# Reworking a nanobody against an endosialidase, step by step

The target is an endosialidase from Eubacteriales, possibly one domain of it: MSVVKELIRTDQDGTISFGNYELTKKTKLTDYEFKGDLYKIKTYNEITRLEKNDNLLYESVPGTAVTELDVNDTKVSYKISGNGNVSVTMGMQDDTEYRVVIDGVVAGHIKTSMGGKLSFSVELTEGKEAAVEIDVVG

The starting binder is a nanobody, numbered straight along its chain: QVQLQESGGGLVQAGGSLRLSCVASGRISSDDAFVWFRQAPGKERKFVAAITDDITVYAESVKGRFTISRDNAKNTVHLQMNSLKPEDTAVYYCHSIDLESFDEYWGKGTQVTVSS

Computed backbone of the complex, before any changes:
């Protein structure tokens, strides 16, 4: 449920945590290396954005904190927290259908376009986390 | 360089409606996020609503009463405010963020006053 004060970290299980929506001024950290990839985090109360190798991986408006981010070819999962409702955009595969599940409830089936962007909203209450799971359909 | 100009504020009785407009000039990407904030006297700015692409998000205090929308052809964002309450009295600011560059732009604000 805590923000990531160091902006981005990796944990022993290979997951990534990032974002500090408590910051009042935009803050970034570049060139964070993990398993041969380079990450850039931009975060504060209005936005959290994580890029992997200069490509969008995660973005929210307003800002959020994300923990336990686990990404593979067919599934993305993480926990998300913030001060209120947010929009989330994920960088996913082009022209691919995904099922989005929030706190165990199917939020929708969304097919990405040529840009691979997958967008949805998450209802957040201050002090609570939501679990997000995104799976490839078919 | 982007400039934002709000309009549509004014004095209205409780229960009434106002429609705010924010016109953006300069270079605007379709990927930019647009956000409405408000600031009551002596308080910090508070989030009201955002529109990113076609996803809209609202603060709980305004959900169901306010509607954010965007007209990309005119580079204009609107905030339709219905069922206004005295607690909605504030200066309303239009805000945009270039999601790639992290550049942000603010309007000068428009006053909304809701009388009982």
């Amino acid at each position: 449920m805590s923000v990531v004060k160091e902006l981005i970290r990796t944990d022993q299980d290979g997951t990534i945590s990032f974002g500090n929506y408590e910051l009042t001024k935009k803050t970034k950290l570049t060139d964070y290396e993990f398993k041969g990839d380079l990450y850039k985090i931009k975060t504060y109360n209005e936005i959290t954005r994580l890029e992997k190798n200069d490509n969008l991986l995660y973005e929210s408006v307003p800002g959020t904190a994300v923990t336990e981010l686990d990404v593979n070819d067919t599934k993305v999962s993480y926990k998300i927290s913030g001060n209120g409702n947010v929009s989330v955009t994920m960088g996913m595969q082009d022209d691919t259908e995904y099922r989005v599940v929030i706190d165990g409830v199917v939020a929708g089936h969304i097919k990405t376009s040529m840009g691979g962007k997958l967008s949805f909203s998450v209802e957040l209450t201050e002090g609570k986390e939501a679990a997000v799971e995104i799976d490839v359909v078919g | 360089q982007v400039q934002l100009q709000e309009s549509g504020g004014g004095l209205v009785q409780a229960g009434g409606s106002l429609r705010l407009s924010c016109v953006a000039s300069g270079r605007i990407s379709s990927d930019d996020a647009f956000v409405w904030f408000r600031q009551a006297p002596g308080k910090e700015r508070k989030f009201v609503a955002a529109i990113t692409d076609d996803i809209t998000v609202y603060a709980e205090s305004v959900k169901g009463r306010f509607t954010i929308s965007r007209d990309n052809a005119k580079n204009t964002v609107h905030l339709q405010m219905n069922s206004l309450k005295p607690e909605d009295t504030a200066v309303y600011y239009c805000h945009s963020i270039d999601l790639e560059s992290f550049d942000e732009y603010w309007g000068k604000g428009t006053q909304v006053t809701v009388s009982s």

Every structure and effect described here is computed, by predicting each complex and scoring its binding interface; nothing has been measured.

1. What happens if A33, in the binder's CDR1, loses its small side chain through A33G? Predicted affinity is much lower, and the parent sequence stays as it is. In the parent, A33 packs against V61, a strand residue of the target. With glycine, the model no longer settles on a reliable placement. Glycine has no side chain to offer a nonpolar neighbor, which may be why even this small cut is costly.

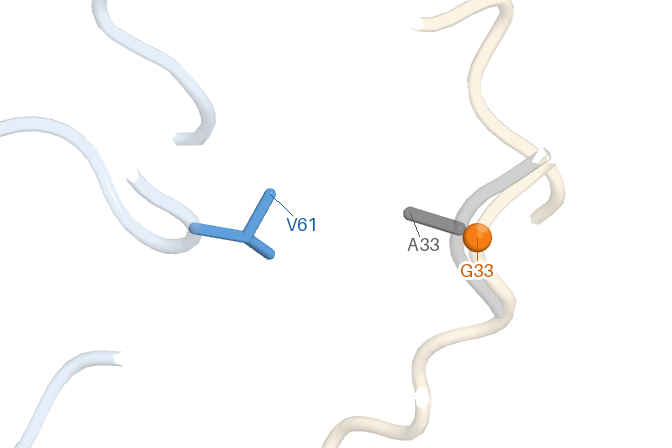
Close-up of A33G laid onto the earlier design's pose, with the old side chain gray, the new one orange and the target's V61 blue. Here and below, any dashes link polar atoms that lie close in one sampled model; only those that persist from model to model count as bonds in the text.

2. Can E100, in CDR3, swap its negative charge for a positive one through E100R? The mutation is predicted to impair binding, so it is not kept. E100 uses its backbone to hydrogen-bond the target's K42, and its acidic side chain sits in a basic neighborhood that also includes the target's R49. The arginine version has no dependable modelled pose. Like charges probably repel here.

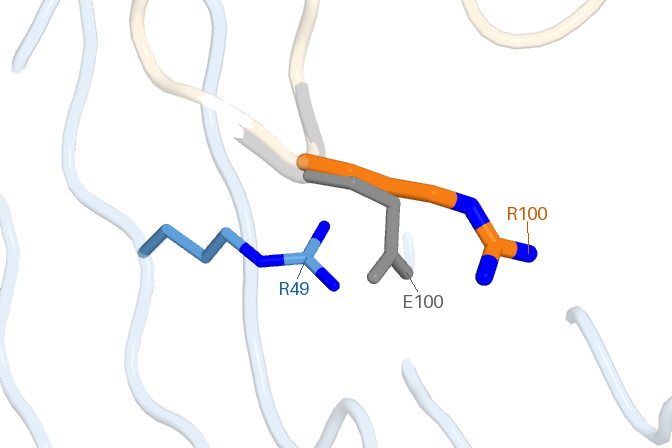
Close-up of E100R, with the target's R49 shown.

3. How does the parent sequence respond to a pair of mutations, D31E in CDR1 and V57K in CDR2? Predicted affinity drops sharply, and both are dropped. D31 forms a salt bridge with the target's K117, while V57 packs on the target's N85, V86 and S87. The predicted placement of the double mutant is uncertain. D31E keeps its charge but V57K puts a charge where a nonpolar side chain was packed, so the lysine is the likelier problem, though the pair cannot separate the two.

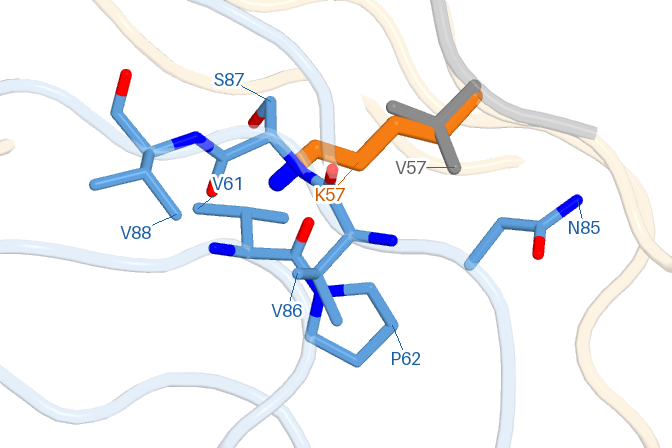
Close-up of V57K laid onto the earlier design's pose, with the target's V61, P62, N85, V86, S87 and V88.

4. Would larger or more polar side chains help at two positions at once, Y58R in CDR2 and I97Y in CDR3? This design is predicted to bind far less well, and the parent sequence carries on. Y58 contributes a backbone hydrogen bond to the target's N85, and I97 only grazes the target's Y44 and E46. Neither new residue is placed with confidence, so the contacts cannot say which mutation does the harm.

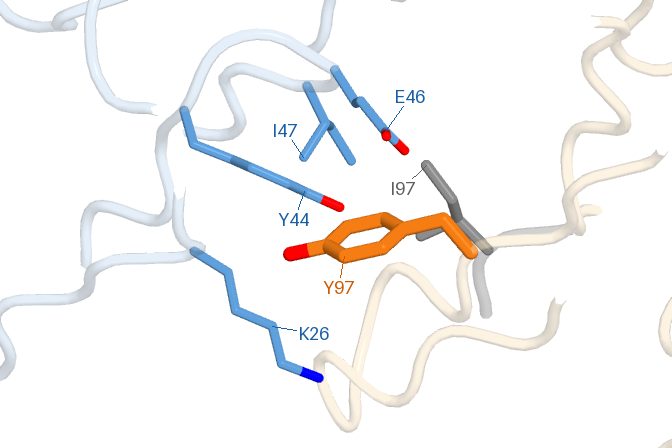
Close-up of I97Y laid onto the earlier design's pose, with the target's K26, Y44, E46 and I47.

5. Does L99, in CDR3, tolerate a polar replacement, L99N? Predicted affinity is much lower, and leucine stays. L99 packs against the target's I47 and E59 and makes a backbone hydrogen bond to the target's R49. Asparagine leaves the model without a trustworthy pose. Its polar amide is probably a poor partner for I47.

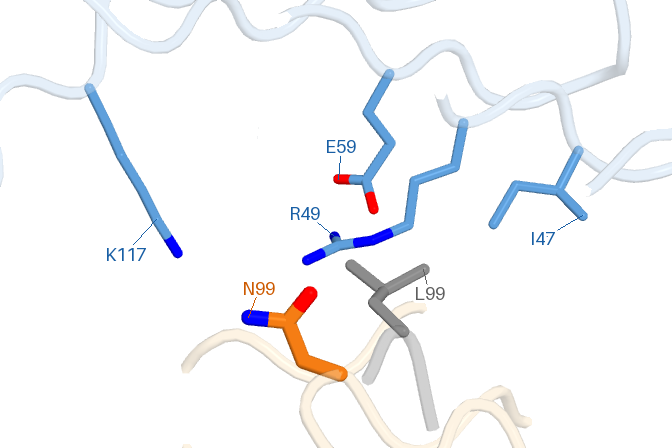
Close-up of L99N laid onto the earlier design's pose, with the target's I47, R49, E59 and K117.

6. If glycine is too little at position 33, what about a large aromatic residue, A33Y? It too is predicted to impair binding severely, and A33 is retained. The alanine rests on the target's V61, and the tyrosine version again lacks a clear modelled placement. Tyrosine is far larger than alanine, so crowding is a reasonable guess. Together with A33G, this suggests a position that suits a small side chain, but not an absent one.

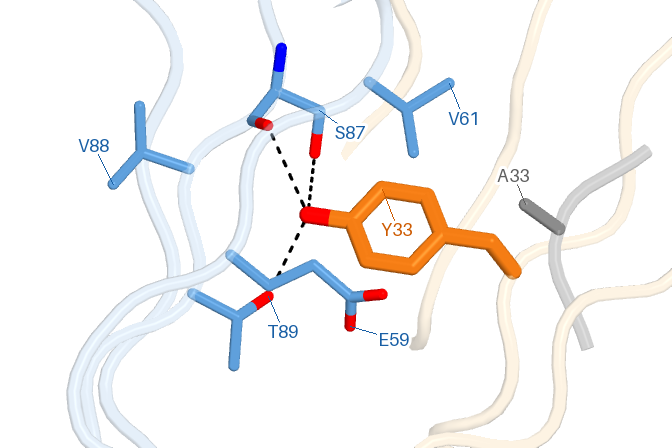
Close-up of A33Y, with the target's E59, V61, S87, V88 and T89.

7. Can I55, in CDR2, become the aromatic I55F? Predicted affinity falls steeply, so the parent sequence is unchanged. I55 packs on the target's S87, S119 and F120. Phenylalanine is just as nonpolar, yet its position in the model is unreliable. Greasiness alone is evidently not enough, and the flat, bulkier ring may simply fit badly.

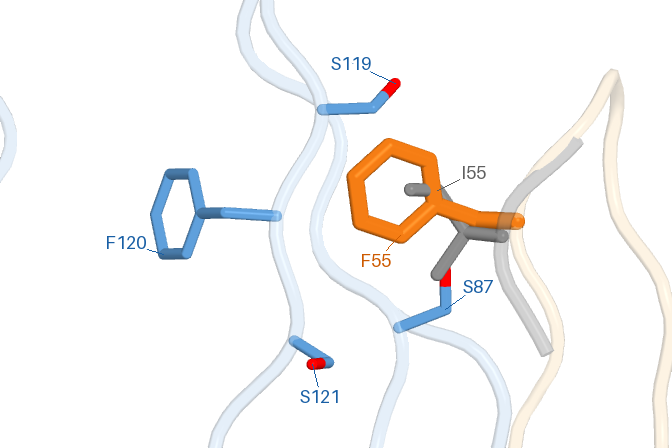
Close-up of I55F, with the target's S87, S119, F120 and S121.

8. What does T52, also in CDR2, do when its hydroxyl is traded for a methyl group in T52V? Predicted affinity is higher, and T52V joins the parent sequence. The threonine makes only slight contact with the target's V61 and S87, whereas the valine packs against both. Elsewhere, the binder's I97 now packs on the target's I47. Valine is about the same size but less polar, which likely suits V61.

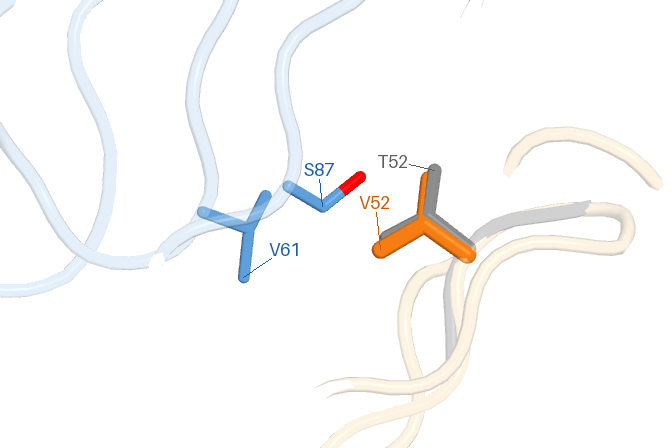
Close-up of T52V, with the target's V61 and S87.

9. With V52 in place, does position 55 accept a ring that carries a hydroxyl, I55Y? Binding is predicted to be much weaker, and isoleucine remains. This time there are contacts to compare: I55 packs on the target's S87, S119 and F120, but Y55 keeps only S119. The neighboring V52 also loses its packing on S87. As with phenylalanine, a large aromatic side chain seems too big for this spot.

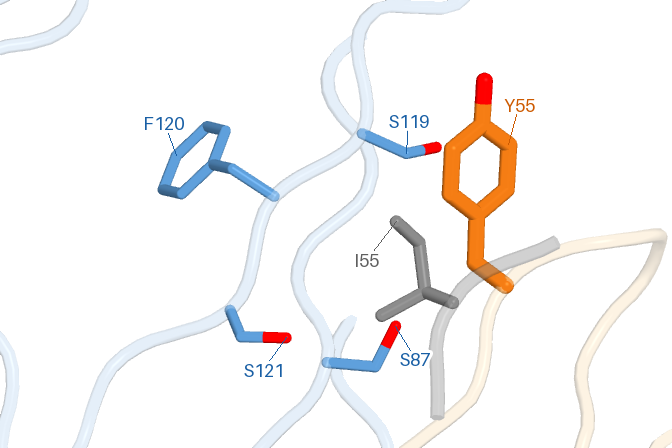
Close-up of I55Y, with the target's S87, S119, F120 and S121.

10. How much of V57's side chain is needed, if V57A trims it to a single methyl? Predicted affinity is again much lower, and V57 stays. The valine covers the target's N85, V86 and S87, while the alanine version gives no firm pose. Less nonpolar surface is the probable cost. Here the mutation stands alone, so it shows position 57 to be sensitive in its own right.

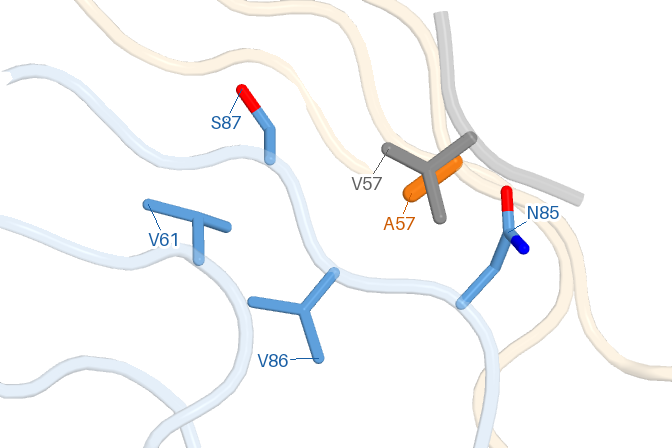
Close-up of V57A, with the target's V61, N85, V86 and S87.

11. Position 99 did poorly with asparagine; what does proline do there, as L99P? It is predicted to improve binding by a large margin, and it enters the parent sequence. L99 packs on the target's I47 and E59; P99 keeps E59, exchanges I47 for R49 and adds a backbone hydrogen bond to K42. Proline stays nonpolar, unlike asparagine, which may be part of the answer, but these contacts do not fully explain so large a gain.

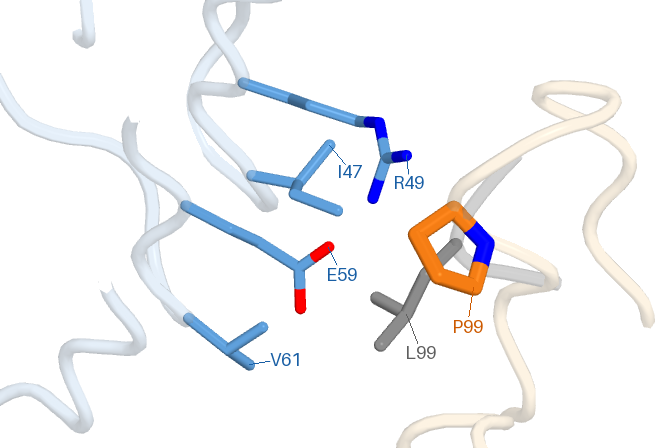
Close-up of L99P, with the target's I47, R49, E59 and V61.

12. Can two side chains be adjusted by one methyl group each, I55V in CDR2 and S101T in CDR3? Predicted affinity is essentially unchanged, so the pair is not carried forward. V55 still packs on the target's S119 and F120, with S121 taking the place of S87. Residue 101 lightly touches the target's K42 before and after. Valine keeps the compact, nonpolar character of isoleucine, which probably explains why it is tolerated where the rings were not.

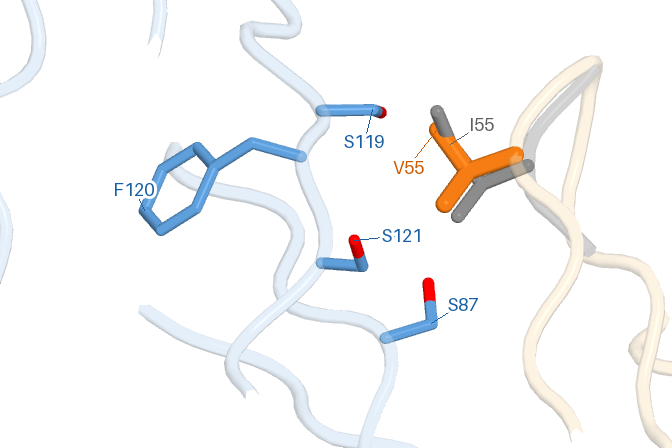
Close-up of I55V from the design that also carries S101T, with the target's S87, S119, F120 and S121.

13. What if I55V is paired instead with E104D, a shorter acid in CDR3? Predicted affinity rises, and both mutations are kept. V55 packs as it did in the previous design. E104 packs on the target's K26 and hydrogen-bonds Y44; D104 gives up that hydrogen bond but forms a salt bridge with K26. Both acids sit near the target's E46, an unfavorable like charge. The new salt bridge may account for the gain, though E104D was never tried alone.

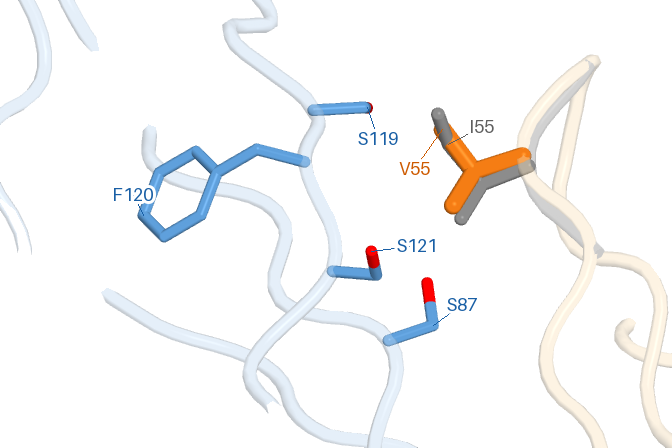
Close-up of I55V from the design that also carries E104D, with the target's S87, S119, F120 and S121.

14. Would a large, uncharged aromatic serve better at position 100, as E100W? Predicted affinity is far lower, and the glutamate stays. E100's backbone hydrogen bond to the target's K42 disappears, and W100 makes only passing contact with R49. P99 loses its packing on R49 and E59, while F102 shifts onto the target's K28 and K40. Like arginine, tryptophan removes a negative charge from a basic patch, a loss that could explain both results.

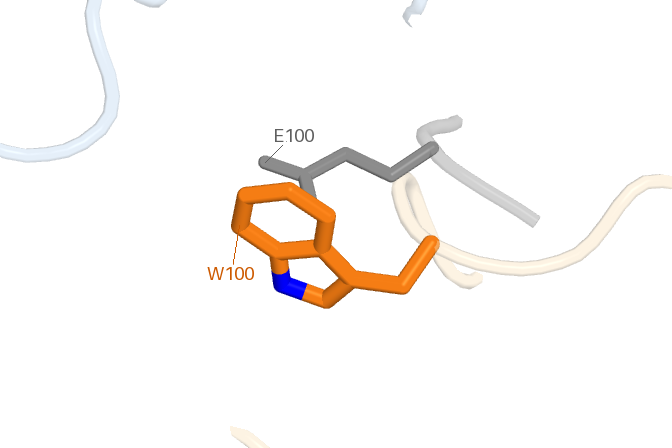
Close-up of E100W with the old binder laid onto the new pose; no target residue lies close enough to be drawn.

15. Does Y58 need its aromatic ring, or will Y58K do? The change is predicted to be neutral, and the parent sequence keeps tyrosine. The contact is the same in both: a backbone hydrogen bond to the target's N85. Since the backbone makes it, the side chain probably matters little. That casts some suspicion on I97Y in the earlier double mutant, without proving it, because arginine is not lysine.

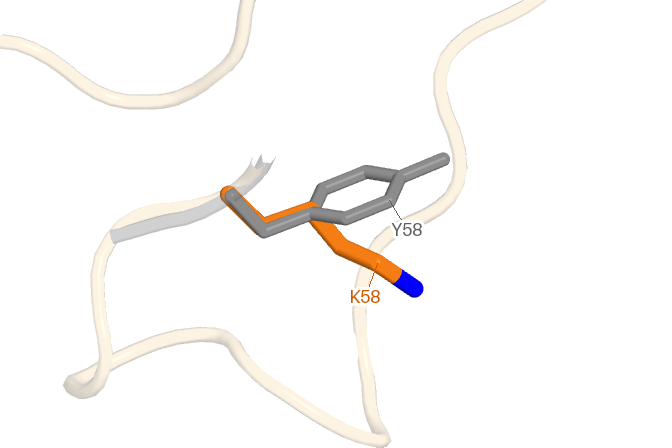
Close-up of Y58K; no target residue lies close enough to be drawn.

16. Can residues with no steady target contact still matter, as tested by F34M in CDR1 together with D98N in CDR3? Predicted affinity is higher, and both mutations are adopted. M34 still makes no steady contact, and N98 only brushes the target's I47. The changes appear around them: I97 packs on the target's Y44, E100 packs on R49, and P99 moves from R49 to I47, while D104 loses its packing on K26. Why this happens is not clear from the contacts, nor is each mutation's share.

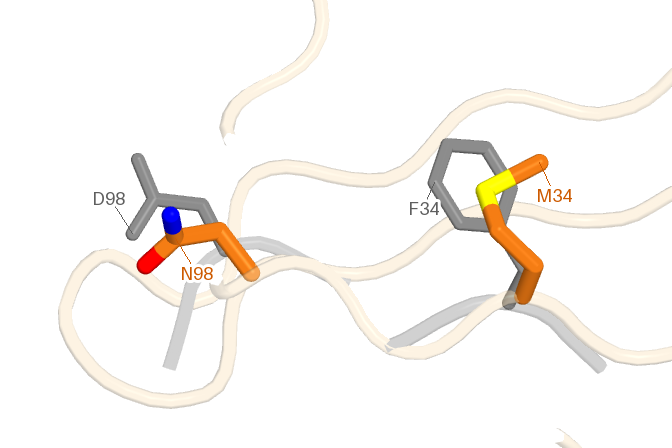
Close-up of D98N and F34M; no target residue lies close enough to be drawn.

That last design is the best overall, with a predicted affinity far above the starting one. It carries F34M, T52V, I55V, D98N, L99P and E104D: QVQLQESGGGLVQAGGSLRLSCVASGRISSDDAMVWFRQAPGKERKFVAAIVDDVTVYAESVKGRFTISRDNAKNTVHLQMNSLKPEDTAVYYCHSINPESFDDYWGKGTQVTVSS

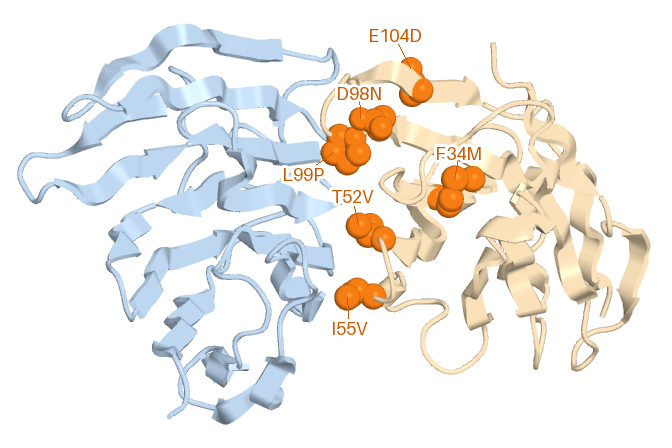
The whole final complex, with the target pale blue, the binder pale orange and the side chains that differ from the start shown as orange spheres.

What does this target want from a binder? The predictions favor a compact, nonpolar CDR2 surface: valine at 52 against V61 and S87, valine or isoleucine at 55 against S119 and F120, and valine at 57 over N85, V86 and S87. Large aromatics at 55 and trimming at 57 are best avoided. In CDR1, position 33 calls for alanine, since both glycine and tyrosine fare badly beside V61.

In CDR3, the target's basic residues matter. Glutamate at 100 suits the surroundings of K42 and R49, and neither arginine nor tryptophan replaces it. Aspartate at 104 looks favorable for its salt bridge with K26, with the caveat that it arrived alongside I55V. Position 99 favors proline over leucine, and leucine over asparagine.

Some contacts persist without a clean test: D31 with the target's K117, K63 with E123, H95 with E46, and F102 across K26, K42, Y44 and I47. Keeping them is the cautious choice. Position 58 looks more forgiving, at least toward lysine, because its contact comes from the backbone.